# Designing a nanobody against an Alcanivorax DUF4124 protein

The target was a DUF4124 domain-containing protein from Alcanivorax, possibly a single domain of it.

Target sequence: MIRLIICTLLMASATMARAGDCYYYWTHQCVEVIDASQRQLQQNILISPSINYLQSDGQSCEAAAEARQQPLMERVLSAFNERAQKIRACDAPLASVTLRVFDSPRKATWYFDRTIRPSENKNVVTVDNLPPL

Starting nanobody, numbered sequentially along the chain: QVQLVETGGGLVQAGGSLRLSCAASGSTSSIYSMGWFRQAPGKEREFVATIYVSSGSTYYADSVKGRFTISRDNGKNMVYLQMHSLKPEDTAIYYCAADLRSRYDGFEYTYYWGQGTQVTVSS

Nothing here was measured in the laboratory; all structures and effects on binding were predicted by computation.

## Round 1: Y104E and Y111L

Two tyrosines in the binder's CDR3 loop were changed together. Binder Y104 had rested against target Y111, while the binder's own Y111 had touched target M73 and shared a backbone hydrogen bond with target V97.

The variant greatly underperformed the starting design in silico, so the start remained the template, the design on which further changes were made. The variant could not be placed reliably on the target. Losing the aromatic rings may have weakened the packing, but the effects of the two changes could not be separated.

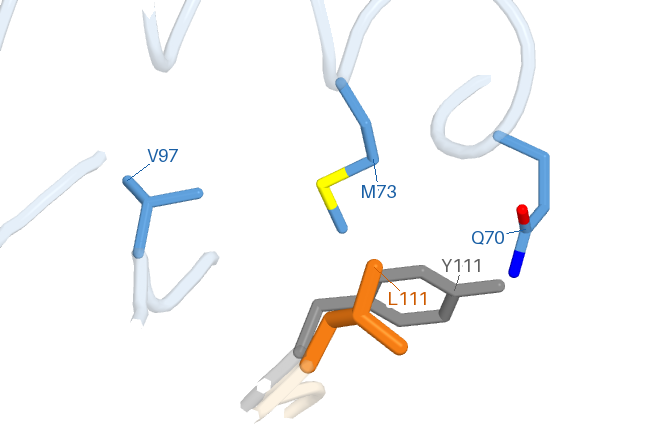
Binder change Y111L, with the old side chain in gray, the new one in orange, and target Q70, M73 and V97 in blue. Here and below, any dashes link polar atoms that lie close in one sampled model; the text counts only contacts that most of the models share.

## Round 2: Y109R

Arginine replaced binder Y109 in CDR3. The tyrosine had lain against target Q69, L99 and V101, hydrogen-bonded to the backbone of target E62, and paired its own backbone with that of L99.

The change was predicted to be very harmful and was dropped. No dependable binding arrangement emerged. The ring had spanned a target helix and strand, and a flexible, charged side chain probably suited that partly nonpolar space poorly.

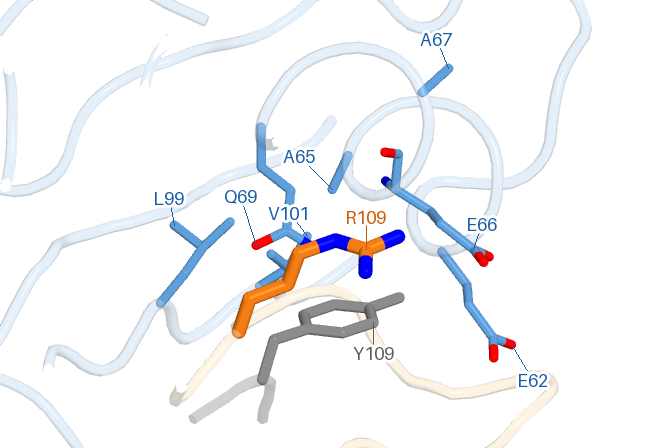
Y109R laid onto the template's pose, with target residues including E62, Q69, L99 and V101.

## Round 3: G106D

Binder G106, a CDR3 residue that had only grazed target V101 and F102, became aspartate.

This variant underperformed the template by a wide margin in silico and was set aside. Its position on the target was uncertain. A carboxylate may have been unwelcome beside two hydrophobic residues, where it could lose contact with water without gaining a partner.

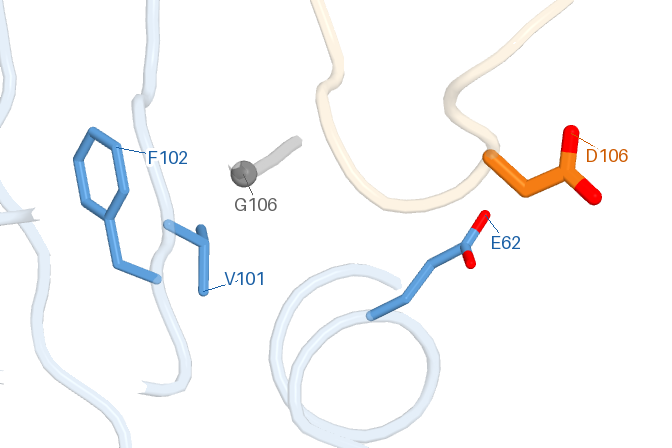
G106D laid onto the template's pose, near target E62, V101 and F102.

## Round 4: R101P and D105H

Two charged CDR3 residues were replaced. Binder R101 had formed a salt bridge with target E62, and binder D105 had touched target K107 and Y111, hydrogen-bonding to the latter.

Together the changes were predicted to be severely harmful, and neither was kept. There was no trustworthy complex to inspect. Lost polar contacts or a loop distorted by proline could each have been responsible.

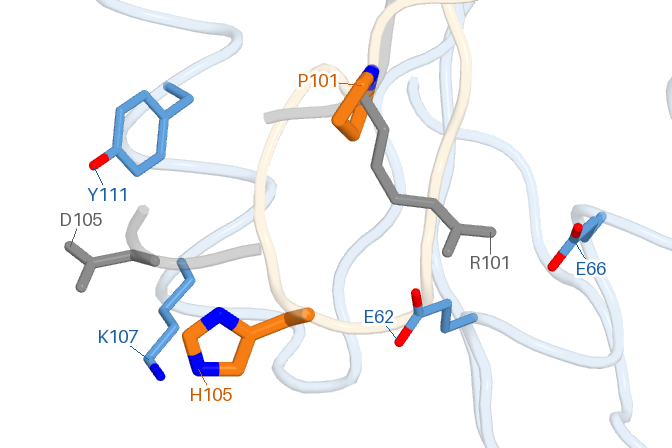
R101P and D105H superimposed on the template's pose, with target E62, E66, K107 and Y111.

## Round 5: S54G and D99E

Binder S54 in CDR2 became glycine, and binder D99 in CDR3 became glutamate. Neither original residue had made consistent contact with the target.

The pair underperformed in silico, leaving the template unchanged. G54 still had no regular partner, whereas E99 hydrogen-bonded to target Q69. Nearby, binder R101 gained contact with target E66 but lost its salt bridge to target E62. That exchange may have been unfavorable, or glycine may have loosened CDR2.

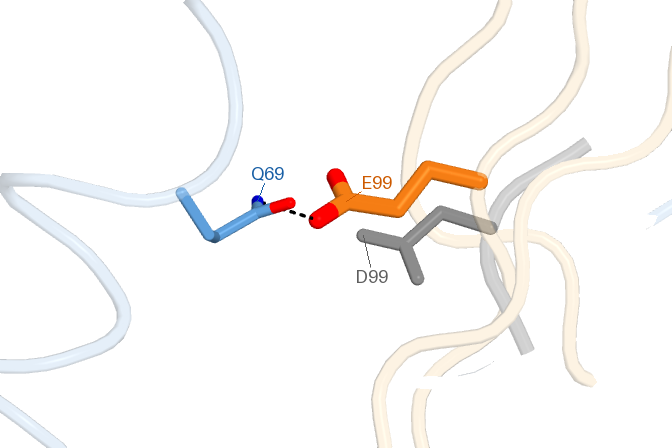
Binder change D99E beside target Q69.

## Round 6: Y111R

Binder Y111, which had leaned on target M73 and paired its backbone with target V97, was changed to arginine.

The change was predicted to be strongly harmful and was discarded. The variant had no reliable placement. As in round 1, a large loss accompanied removal of this ring, which suggested that the surface around target M73 preferred an aromatic partner.

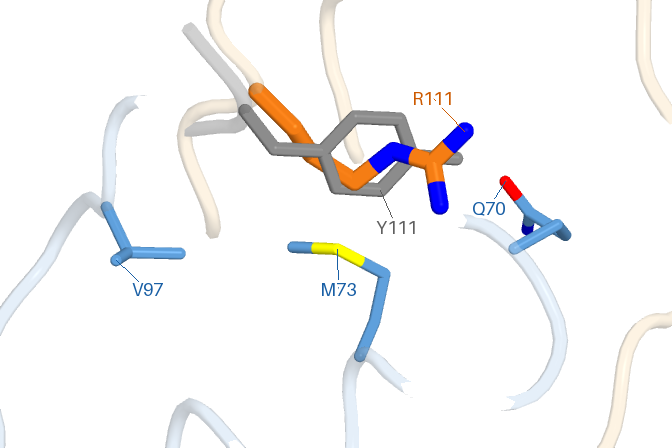
Binder change Y111R laid onto the template's pose, with target Q70, M73 and V97.

## Round 7: D105N

Binder D105, the neighbor of target K107 and hydrogen-bond partner of target Y111, became asparagine, which is similar in shape but neutral.

The variant heavily underperformed in silico, and the aspartate stayed. New contacts could not be assigned with confidence. Because asparagine can still form hydrogen bonds, the negative charge was probably what mattered, perhaps by attracting target K107 and strengthening the bond to the target tyrosine.

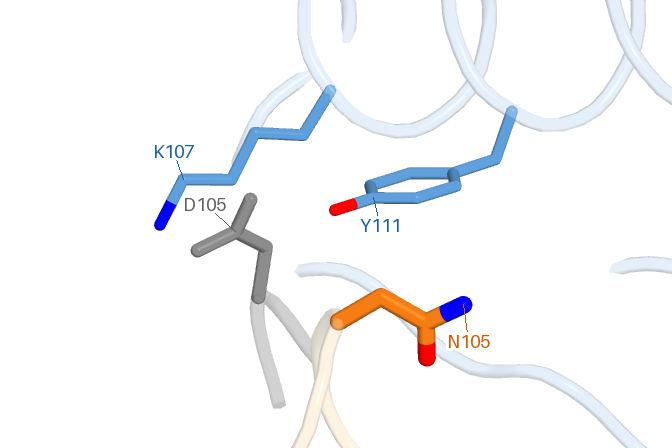
Binder change D105N beside target K107 and Y111.

## Round 8: Y104P

Proline replaced binder Y104, whose contact had been with target Y111.

This was predicted to be very harmful, so the template was retained. No convincing complex was found. Proline both removed the aromatic ring and restricted the backbone, so the result could have reflected an altered CDR3 shape rather than a need for that particular contact.

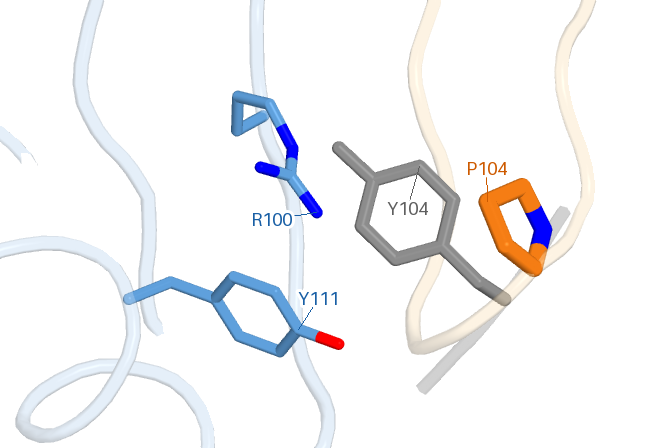
Binder change Y104P near target R100 and Y111.

## Round 9: Y111F

Binder Y111 became phenylalanine, losing only its hydroxyl group. The tyrosine had contacted target M73 and, through its backbone, target V97.

The change was predicted to be harmless, but it offered no clear gain and was not adopted. F111 kept the backbone bond and nestled against target W26, Q69, M73 and V97. Set beside the leucine and arginine variants, this suggested that the aromatic ring mattered and the hydroxyl was dispensable.

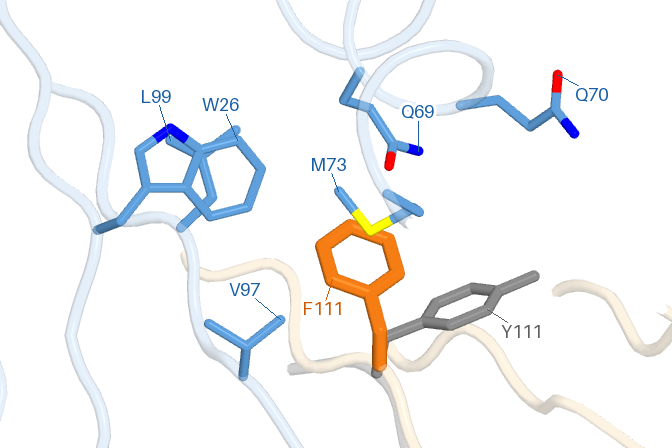
Binder change Y111F among target W26, Q69, Q70, M73, V97 and L99.

## Round 10: F107L

Leucine replaced binder F107 in CDR3, which had rested on target E62 and made a backbone hydrogen bond with target V101.

The variant underperformed in silico and was not carried forward. L107 preserved both interactions, so the contacts did not explain the decline. A broad, flat ring may simply have covered this surface better than a branched side chain.

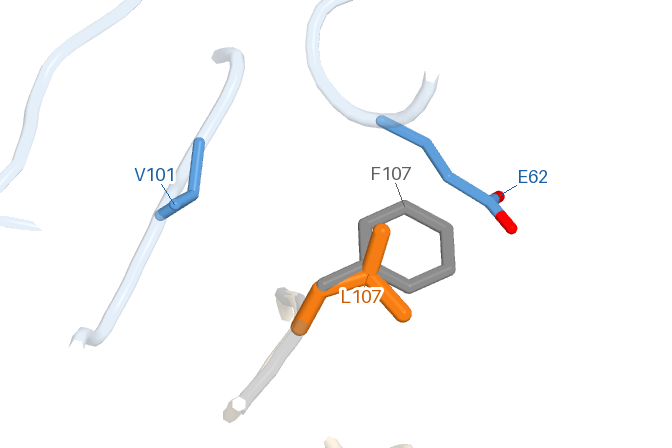
Binder change F107L beside target E62 and V101.

## Round 11: D105M and Y109R

Binder D105 had engaged target K107 and Y111, and binder Y109 had reached target E62, Q69, L99 and V101. They became methionine and arginine, respectively.

The combination was predicted to be highly harmful and was rejected. Its binding geometry remained unresolved. Y109R had caused a large loss alone, so little could be learned about the methionine except that it provided no rescue.

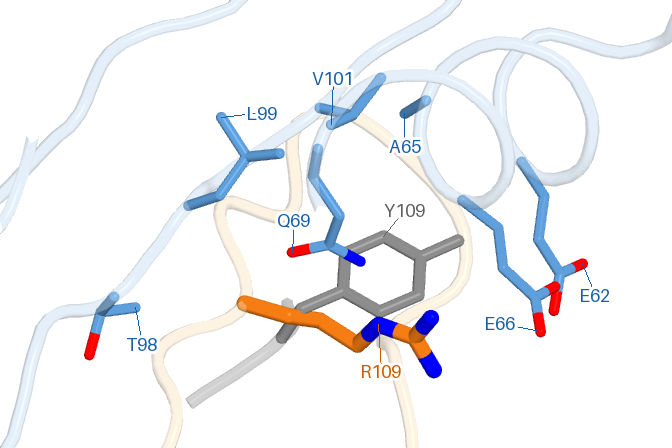
Y109R from this variant laid onto the template's pose, with target residues including E62, Q69, L99 and V101.

## Round 12: F107I and Y109R

Y109R was next combined with isoleucine at binder position 107. Both original aromatic residues had contacted target E62, and their backbones had paired with the target strand, F107 at V101 and Y109 at L99.

This pair sharply underperformed in silico, and the template stood. Again, no placement was credible. The arginine was probably enough to account for the result, leaving the effect of isoleucine unknown.

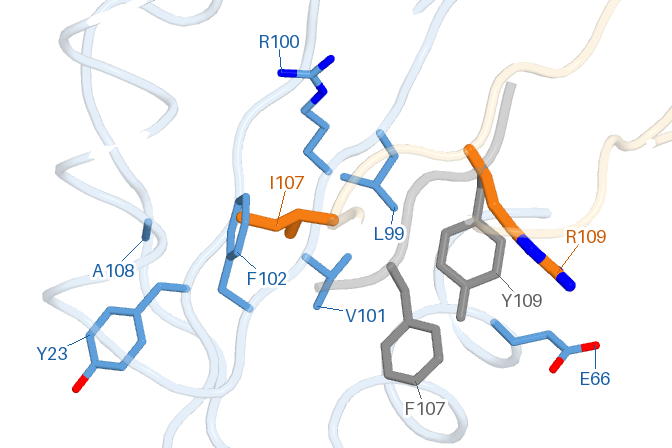
F107I and Y109R superimposed on the template's pose, with target residues including E66, L99, R100, V101 and F102.

## Round 13: Y32I and Y112F

Binder Y32 in CDR1, which had just brushed target E66, became isoleucine. Binder Y112 in CDR3, which had lain against target S96, became phenylalanine.

The changes were predicted to be harmful and were not retained. I32 pressed against target E66, and F112 stayed on target S96. Binder Y52 also gained a hydrogen bond to target Q70, and binder Y109 gained contact with target E66. These additions did not explain the loss, which could not be assigned to either change.

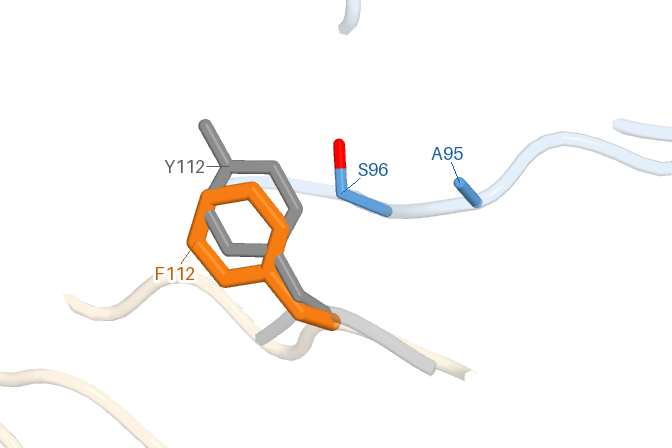
Binder change Y112F beside target A95 and S96.

## Round 14: G106Y

Tyrosine replaced binder G106, which had made only glancing contact with target V101 and F102.

The variant outperformed the template in silico and took its place. Y106 settled against target R100, F102 and Y111. Binder Y109 gained contact with target A65, while binder Y104 lost its contact with target Y111. The new ring probably covered a patch that glycine had left open, where aromatic and arginine side chains offered good packing partners. The trouble with aspartate in round 3 was therefore more likely its chemistry than a lack of room.

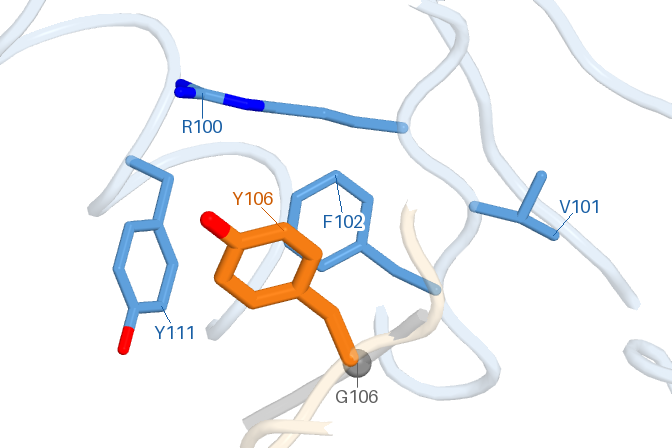
Binder change G106Y among target R100, V101, F102 and Y111.

## Round 15: D99E and S102R

Two CDR3 changes were made on the template carrying Y106. Here binder D99 already hydrogen-bonded to target Q69, while binder S102 had no persistent target contact.

The pair was predicted to be helpful, and both changes entered the template. E99 kept the bond to target Q69, R102 found no stable partner, and binder Y109 gained a hydrogen bond to target E66. The longer glutamate may have let the loop settle differently, or arginine may have added a general attraction to the acidic target helix. Neither could be credited alone, particularly as D99E had been part of an unfavorable pair in round 5.

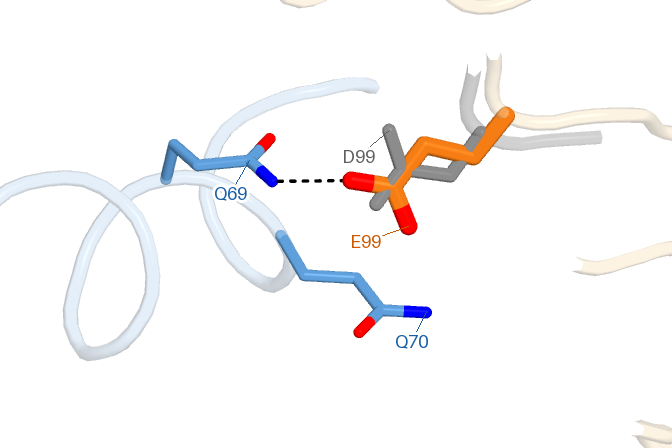
Binder change D99E near target Q69 and Q70.

## Round 16: Y106W

Binder Y106, seated against target R100, F102 and Y111, was enlarged to tryptophan.

The change was predicted to be harmless, performing about as well as the template, which kept its tyrosine. W106 touched the same target residues. Elsewhere, binder D105 gained contact with target K107, and binder Y111 lost its packing against target Q70. The patch apparently accepted either aromatic side chain, with no net benefit from the larger one.

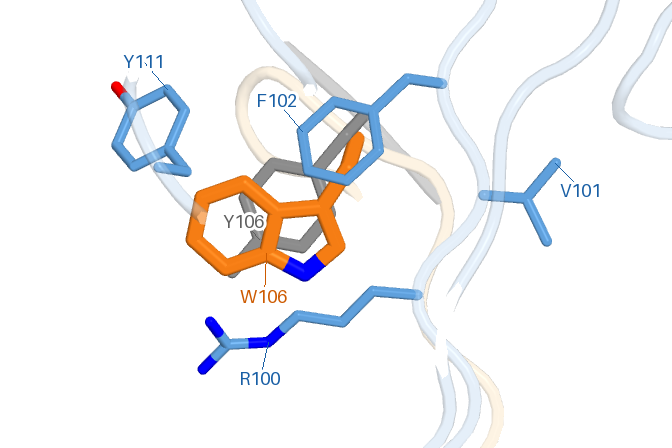
Binder change Y106W among target R100, V101, F102 and Y111.

## Round 17: R103D and Y106G

Binder R103 in CDR3, which had lightly touched target E62, became aspartate. Binder Y106, the partner of target R100, F102 and Y111, reverted to glycine.

The variant underperformed drastically in silico, and neither change was kept. It could not be positioned with confidence. Removing the ring presumably surrendered the gain of round 14. However, the starting design had formed a modelled complex with glycine there, so repulsion between D103 and target E62 may also have contributed.

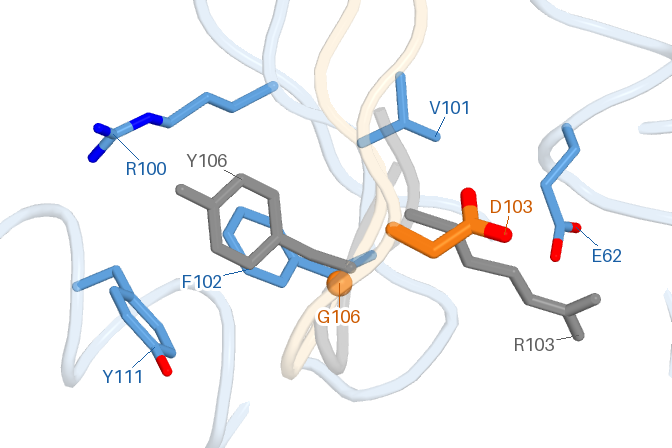
R103D and Y106G laid onto the template's pose, with target E62, R100, V101, F102 and Y111.

## The resulting design: D99E, S102R and G106Y

The best design was the template established in round 15. It far outperformed the starting nanobody in silico, and its interface was predicted with confidence.

Final sequence: QVQLVETGGGLVQAGGSLRLSCAASGSTSSIYSMGWFRQAPGKEREFVATIYVSSGSTYYADSVKGRFTISRDNGKNMVYLQMHSLKPEDTAIYYCAAELRRRYDYFEYTYYWGQGTQVTVSS

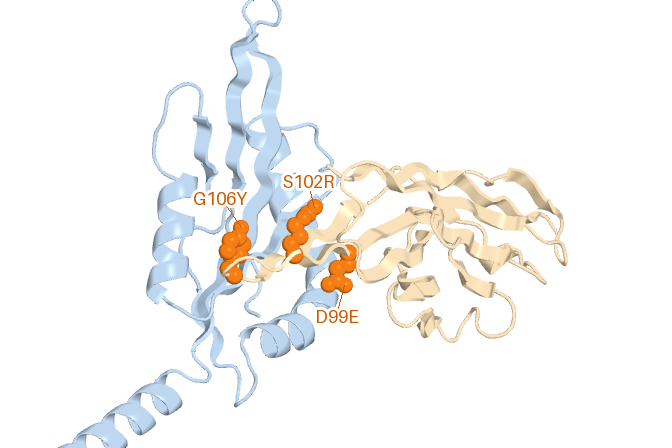
The whole final complex, with the target in pale blue, the binder in pale orange, and the side chains changed by D99E, S102R and G106Y as orange spheres.

## What the target wanted from a binder

The predictions favored a CDR3 running alongside a target strand. Binder F107, Y109, Y111 and framework W113 made backbone hydrogen bonds with target V101, L99, V97 and A95, respectively. Aromatic side chains were preferred along this stretch of the binder: tyrosine or tryptophan at 106 against target R100, F102 and Y111, phenylalanine over leucine at 107, tyrosine at 109 between helix and strand, and tyrosine or phenylalanine at 111 against target M73.

Among the polar positions, the clearest predicted preference was for aspartate at binder 105. The final model also had salt bridges from binder E108 to target R100 and from binder R101 to target E66, in place of its initial partner E62, although neither binder residue was changed alone. Binder E99 and R102 were supported only as a pair, in the presence of Y106.

The predictions disfavored arginine at binder 109 or 111, aspartate at 106, asparagine at 105 and proline at 104. Added contacts alone did not ensure improvement: the favored designs kept the strand pairing and the charge at 105 while placing an aromatic ring beside target F102.